# Fitting a nanobody to a TonB-dependent receptor

An isoleucine, set in a loop between a flexible glycine and a rigid proline, marks this site on a TonB-dependent receptor from Mucilaginibacter paludis. The target sequence may be just one domain of the receptor.

Target: MYRNSNGSCTYSIVRSTSNADPVVTGKIYEYGTTVALKTTGAIRVDGKVMGKTDAEGKFSFALQPGTYRFEAVGIPYQTFETQKIKVESSDSIKLNIYVKLYKNPLQ

Starting nanobody: QVQLQESGGGLVQAGGSLRLSCAASGTIFDIDFVGWYRQAPGKERELVAGIASAGGKFYADSVKSRFTISRDNAKNTVYLQMNSLKPEDTAVYYCAAWDFDDFRKRYWGQGTQVTVSS

A model of the two together, with the target as the first chain:
Amino acid sequence: MYRNSNGSCTYSIVRSTSNADPVVTGKIYEYGTTVALKTTGAIRVDGKVMGKTDAEGKFSFALQPGTYRFEAVGIPYQTFETQKIKVESSDSIKLNIYVKLYKNPLQ
Amino acid sequence: QVQLQESGGGLVQAGGSLRLSCAASGTIFDIDFVGWYRQAPGKERELVAGIASAGGKFYADSVKSRFTISRDNAKNTVYLQMNSLKPEDTAVYYCAAWDFDDFRKRYWGQGTQVTVSS
Repeated sequence: MYRNSNGSCTYSIVRSTSNADPVVTGKIYEYGTTVALKTTGAIRVDGKVMGKTDAEGKFSFALQPGTYRFEAVGIPYQTFETQKIKVESSDSIKLNIYVKLYKNPLQ
Repeated sequence: QVQLQESGGGLVQAGGSLRLSCAASGTIFDIDFVGWYRQAPGKERELVAGIASAGGKFYADSVKSRFTISRDNAKNTVYLQMNSLKPEDTAVYYCAAWDFDDFRKRYWGQGTQVTVSS
């Protein structure tokens, strides 16, 4: 588990024998619970939205091989950035993110 | 550019109800999150309720079961139904809108006063 002042994440990687673009799937939860975000969240890479969560807090998107920090955003939750994660061809990454509520509204 | 205008505030007795409206103007009301914030004198602005573009809703604990947020896309308007009002709900209520593609783009209304007398 990786954590900082804004939240935590866990990930696992399973590589298939298929020659396909890597895929990231997972959920965004309220920190310290198994409850999904109450509102829509999004996963960003370098400021670009890669996917938004569904009603169950799930996201799924494909990307090119590379090393990334994934950024989870959502109101009224803290913005959380993962550690660097190396993503290789045919990787299936399961990424679960736990974000803290923002104590004070953004200005 | 999006501009927001709140309406529906006023004076009401404790136990009463009010419905606030947040009408959006601009080219498109396609935003990821719309929220109602409130600020009482001497207190910090707080998020009261919000609605995501996908329909997910948030409520502060202090207003759960009493307040209901809803959206009318045809009218480009978000509503806050406030029931069982208490004197502690007295505040200026602000509508705000957020776009996740540019997280720094935030739009605020001018506010509408809600006063709940005991």

Every structure and binding outcome here is a computational prediction, not an assay result. Numbering is sequential along each chain, without an antibody scheme. Each variant makes replacements in the binder's loops (CDR1, CDR2 and CDR3) and is compared with the reference, the best design so far. The first reference is the starting nanobody, which has no reliable modelled pose.

## The binding loops

Is replacing Asp101 with Glu in CDR3 predicted to be enhancing, neutral or detrimental? Neutral. The side chain lengthens and keeps its charge, but neither design docks convincingly, so there are no contacts to compare.

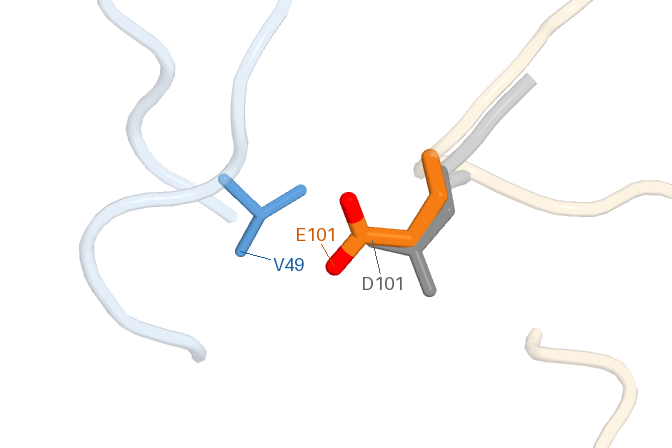
Asp101 to Glu near the target's Val49, with the old side chain gray, the new one orange and target residues blue. Here and below, any dashes link polar atoms that lie close in one sampled model; the text follows the consensus of the predictions, so the two can differ.

Might Phe33 to Leu in CDR1, with Phe58 to Ser in CDR2, make a weaker binder? Yes, weaker by prediction. Two aromatic rings go, which may remove useful packing surface, though no dependable pose exists to show it.

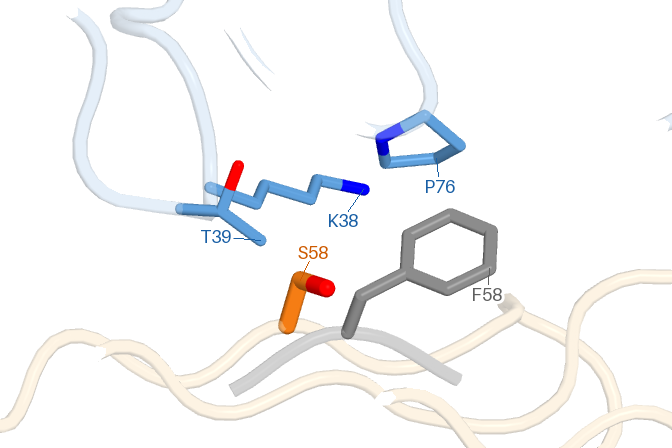
Phe58 to Ser beside the target's Lys38, Thr39 and Pro76.

What do Ala54 to Ser in CDR2 and Phe103 to Tyr in CDR3 do to predicted affinity? They raise it, and this variant becomes the reference. A credible pose emerges, with the binder's Ser54 making a backbone hydrogen bond to the target's Thr40, and Tyr103 lying against the target's Arg44 and Gly47. Both replacements add a hydroxyl, which may suit these partly polar surroundings, but their contributions cannot be separated.

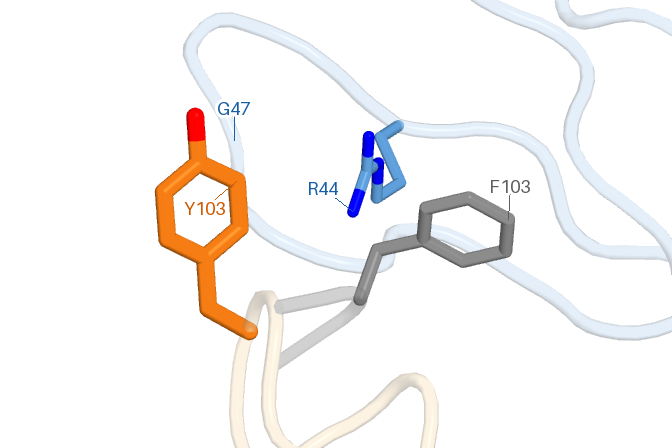
Phe103 to Tyr by the target's Arg44 and Gly47, with the old binder laid onto the new pose.

## Around the target's Thr39 and Pro76

If we swap in Gly56 to Glu and Phe58 to Leu in CDR2, does the binder hold on differently? Yes, its predicted hold is far weaker. In the reference, Gly56 grazes the target's Lys38 and Thr39, while Phe58 rests on the target's Pro76. The variant has no reliable pose. Aromatic rings pair well with proline, so losing this one may contribute.

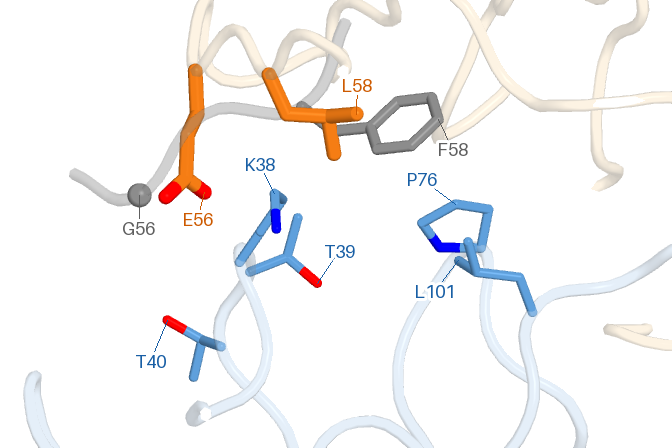
Phe58 to Leu and Gly56 to Glu near the target's Lys38, Thr39 and Pro76.

How should we classify Phe33 to Glu in CDR1 with Phe100 to Tyr in CDR3? Strongly detrimental in the model, and the pose becomes uncertain. Phe33 covers the target's Thr39 and Ile75, and Phe100 covers its Ala42, Val73 and Gly74. Either a charge or a hydroxyl could be costly to bury against such largely nonpolar surfaces.

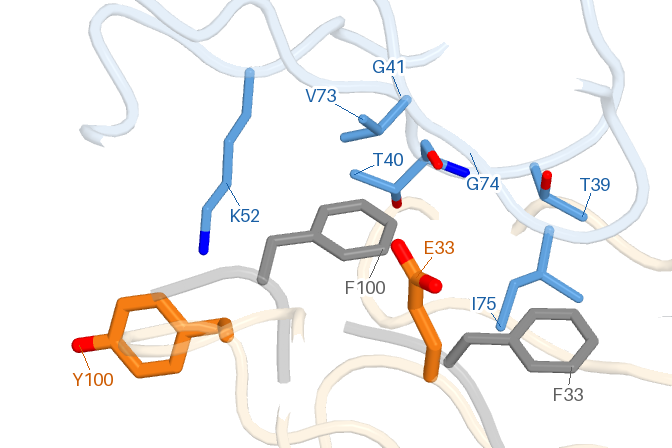
Phe100 to Tyr and Phe33 to Glu, laid onto the earlier pose near the target's Thr39, Val73 and Ile75.

Could Ala52 to Lys in CDR2 weaken the binder? Yes, it is predicted to be far weaker. Alanine's methyl group sits against the target's Thr39, whereas the lysine variant finds no convincing pose. A long, charged side chain probably cannot fit there.

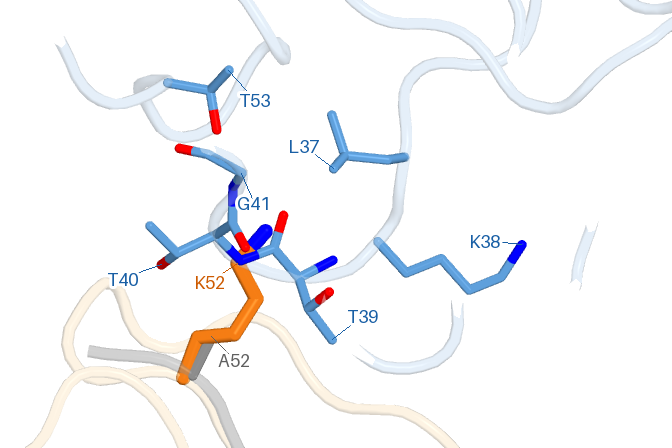
Ala52 to Lys, laid onto the earlier pose beside the target's Lys38, Thr39 and Thr40.

## The CDR3 flank and the CDR2 turn

What does Arg106 to Gln in CDR3 do to affinity? Nothing meaningful; predicted affinity holds steady, and the reference stays. Arginine leans on the target's Gln107, while glutamine finds no lasting partner, so that contact appears dispensable.

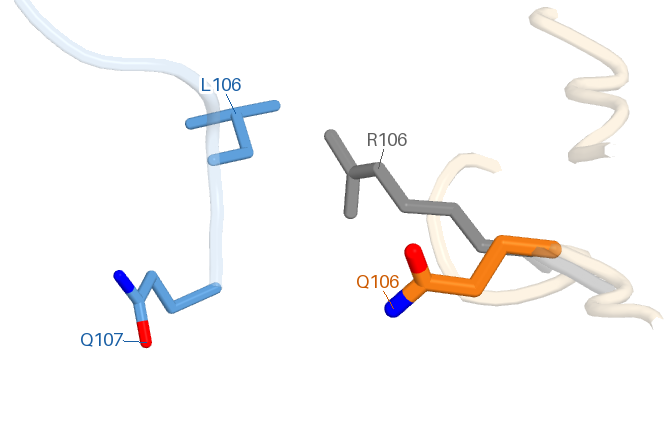
Arg106 to Gln near the target's Leu106 and Gln107.

With Ser53 to Asn and Lys57 to Ser in CDR2, does the hold change? Yes, the model has it loosening, with no trustworthy pose. In the reference, Ser53 hydrogen-bonds to the target's Thr40, while Lys57 only brushes the target's Lys38. Disturbing that hydrogen bond with a longer amide seems the likelier cause.

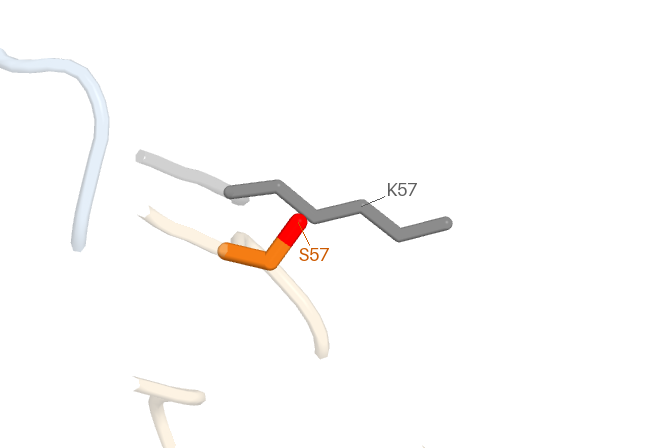
Lys57 to Ser, with no target residue close enough to be drawn.

Is Gly56 to Leu with Phe58 to Tyr enhancing, neutral or detrimental? Detrimental, by prediction. Leucine adds bulk beside the target's Lys38 and Thr39, tyrosine adds a hydroxyl to the ring on its Pro76, and the pose becomes unreliable. Every losing variant at position 58 has a second replacement, so Phe58's importance remains an inference.

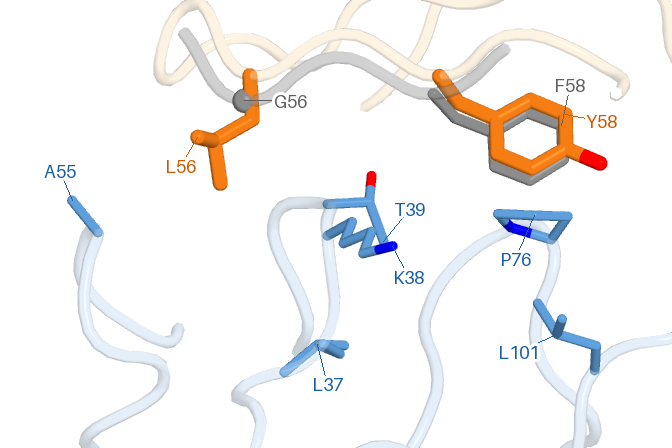
Gly56 to Leu and Phe58 to Tyr near the target's Lys38, Thr39 and Pro76.

## Facing the target's Thr40 and Lys52

Would Ser54 to Asn with Asp101 to Tyr give a weaker binder? Yes, the prediction is weaker, without a settled pose. Ser54 makes its backbone hydrogen bond to the target's Thr40, and Asp101 forms a salt bridge with the target's Lys52. Tyrosine cannot supply that charge, and asparagine may crowd the turn.

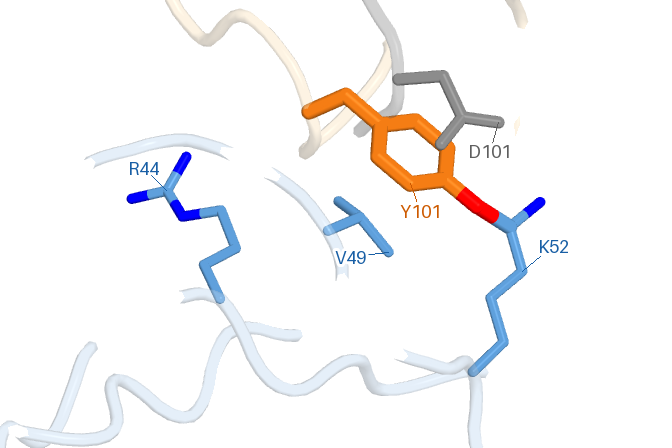
Asp101 to Tyr near the target's Arg44, Val49 and Lys52.

What do Asp32 to Glu in CDR1 and Ser54 to Val do to computed affinity? They lower it, leaving the pose in doubt. The binder's Asp32 also forms a salt bridge with the target's Lys52. Glutamate keeps the charge but may overreach, while branched valine may disturb the backbone bond to the target's Thr40.

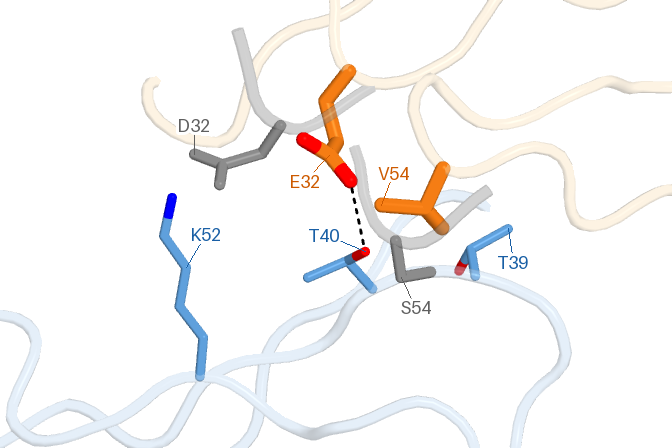
Asp32 to Glu and Ser54 to Val by the target's Thr39, Thr40 and Lys52.

If we try Ser54 to Asp with Arg106 to Asn, is the grip any different? Yes, it is predicted to be far weaker, and no dependable pose remains. Since the contact between Arg106 and the target's Gln107 seemed dispensable, suspicion falls on the charge placed beside the target's Thr40. All three larger residues tried in place of Ser54 fare poorly, though none is tested alone.

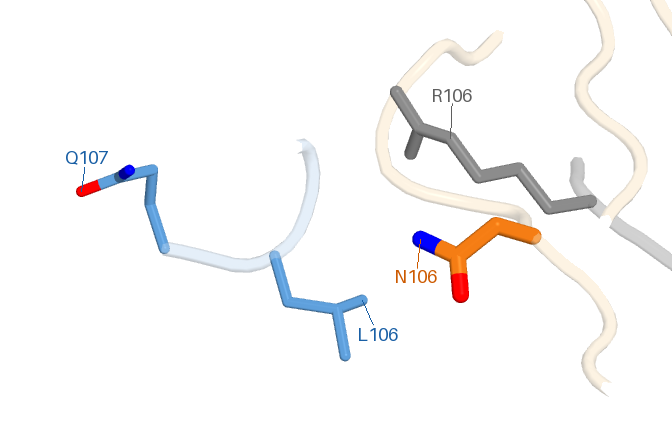
Arg106 to Asn near the target's Leu106 and Gln107.

## The target's Ile75 and its neighbours

Where does Phe100 to Leu fall: enhancing, neutral or detrimental? Neutral in the model, so the reference stays. Contact shifts from the target's Ala42, Val73 and Gly74 to its Thr40, Gly41 and Ala42. A nonpolar side chain apparently serves here even without a ring.

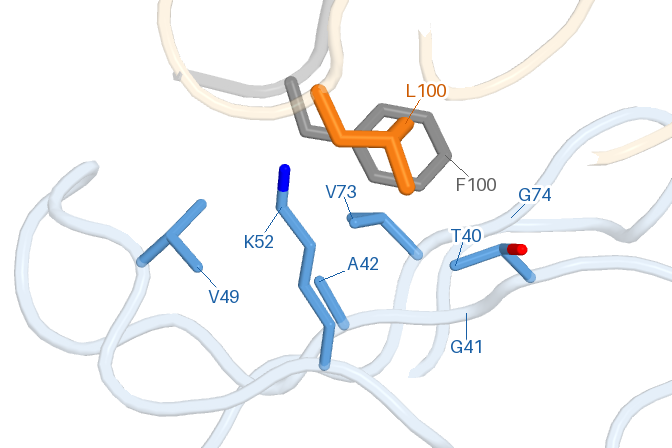
Phe100 to Leu among the target's Thr40, Gly41, Ala42, Val73 and Gly74.

Might Asp30 to Ser in CDR1 with Trp98 to Asp in CDR3 weaken binding? No, it is predicted to be far stronger, and this variant becomes the reference. Neither residue at position 30 has a steady partner, and Asp98 touches the target's Ile75 just as tryptophan does. The binder's Asp101 gains contact with the target's Val49. These small differences do not explain so large a gain, and neither replacement can be credited alone.

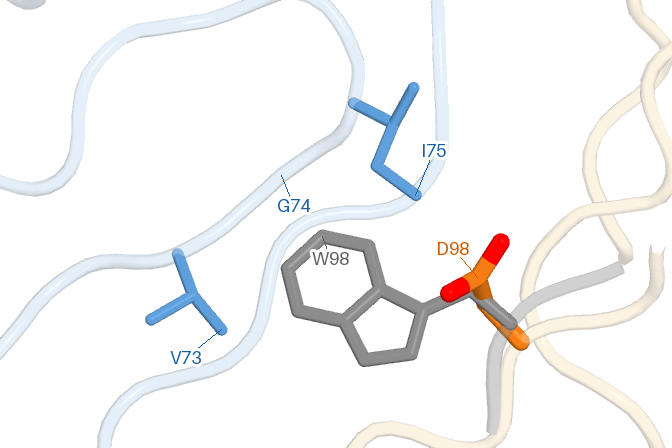
Trp98 to Asp beside the target's Val73, Gly74 and Ile75.

What happens to predicted affinity with Phe33 to Tyr and Tyr103 to Ala? It drops sharply. Tyr33 keeps the contacts with the target's Thr39 and Ile75, but Ala103 scarcely reaches the target's Arg44, where tyrosine rests in the reference. The binder's Asp101 trades its salt bridge with the target's Lys52 for a hydrogen bond to the Val49 backbone, and Asp32 stops packing against that lysine. Losing the ring at 103 may unsettle CDR3, though the new hydroxyl at 33 could also matter.

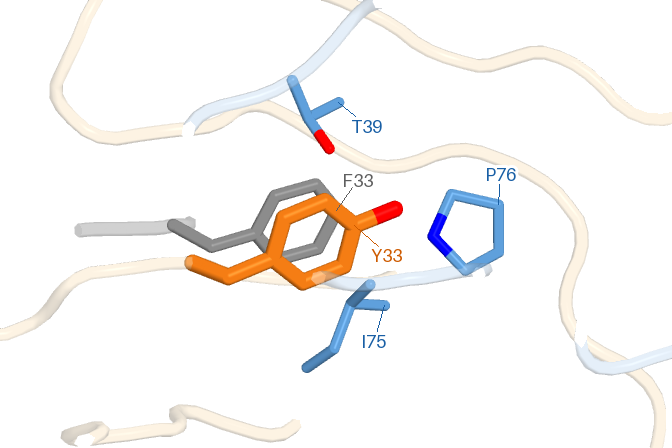
Phe33 to Tyr near the target's Thr39, Ile75 and Pro76.

If we swap in Gly56 to Tyr alone, does the binder hold on differently? Yes, it is predicted to hold better, and this variant becomes the reference. Where glycine only skims the target's Lys38 and Thr39, tyrosine lies against both and reaches its Pro76. The binder's Ser53 gains a backbone hydrogen bond to the target's Thr40, Ser54 bonds to the target's Lys38 backbone, and Asp32 settles against Thr40.

Some packing is lost: the binder's Asp32, Phe33 and framework Leu47 no longer press on the target's Lys52, Thr39 and Pro76, respectively. The flat ring seems to more than compensate. Position 56 thus has room, so the earlier losses with Glu and Leu may reflect their chemistry or the accompanying replacement of Phe58.

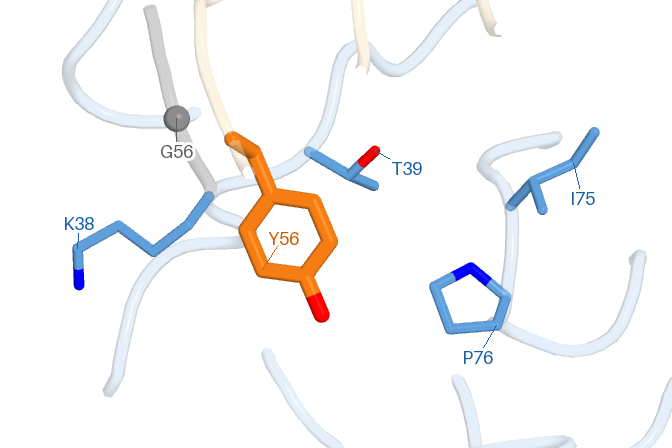
Gly56 to Tyr by the target's Lys38, Thr39, Ile75 and Pro76.

How does Phe100 to Tyr with Asp101 to Glu classify? As strongly detrimental in the model, with no reliable pose. In the reference, Phe100 nestles among the target's Thr40, Ala42, Val73, Gly74 and Ile75 and makes a backbone hydrogen bond to its Arg44, while Asp101 touches its Val49. Both Tyr100 variants fall sharply, suggesting an unwelcome hydroxyl. Glu101 may contribute too, since its neutral result comes from a design without a clear pose.

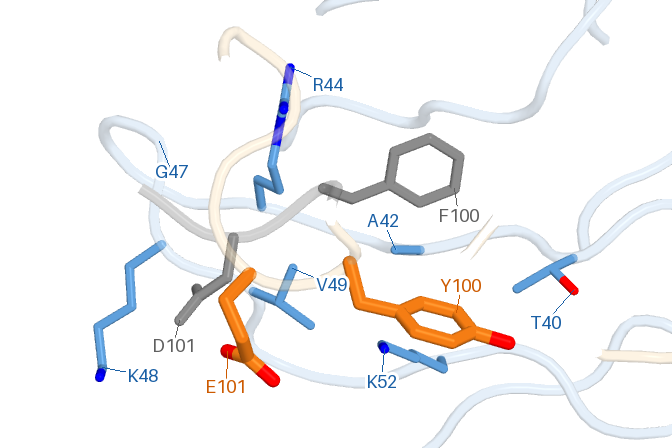
Phe100 to Tyr and Asp101 to Glu, laid onto the earlier pose near the target's Ala42, Arg44 and Val49.

## What this target wants

The best design carries Asp30 to Ser, Ala54 to Ser, Gly56 to Tyr, Trp98 to Asp and Phe103 to Tyr. It is predicted to bind far better than the start, with moderate confidence in the interface.

Final nanobody: QVQLQESGGGLVQAGGSLRLSCAASGTIFSIDFVGWYRQAPGKERELVAGIASSGYKFYADSVKSRFTISRDNAKNTVYLQMNSLKPEDTAVYYCAADDFDDYRKRYWGQGTQVTVSS

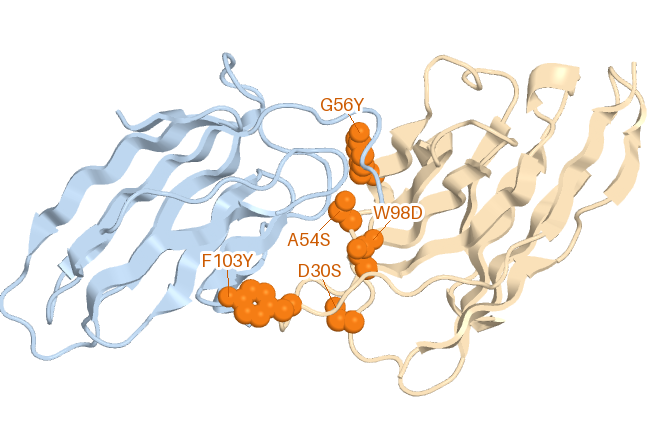
The final complex, with the target pale blue, the binder pale orange and side chains that differ from the start as orange spheres.

The predictions favor a nonpolar residue, Phe or Leu, at binder position 100 by the target's Ala42. They favor rings around the target's Ile75 and Pro76, supplied by Phe33, Tyr56 and Phe58, and another, Tyr103, by its Gly47. Small residues suit positions 52 to 54, where Ala52 meets the target's Thr39 and both serines hydrogen-bond to its Thr40.

The target's Lys52 has polar partners in the final model, a salt bridge from Asp32 and a hydrogen bond from Ser30. Ser30 and Asp98 are favored as a pair. The binder's Asp102 makes a backbone bond to the target's Gly47, and framework Asp61 pairs with the target's Lys103, though neither position is tested.

The clearest thing to avoid is lysine at 52. With less certainty, because the evidence comes from paired replacements, the predictions also discourage tyrosine at 100, charge at 33, larger residues at 53 and 54, and giving up Phe58 or the ring at 103.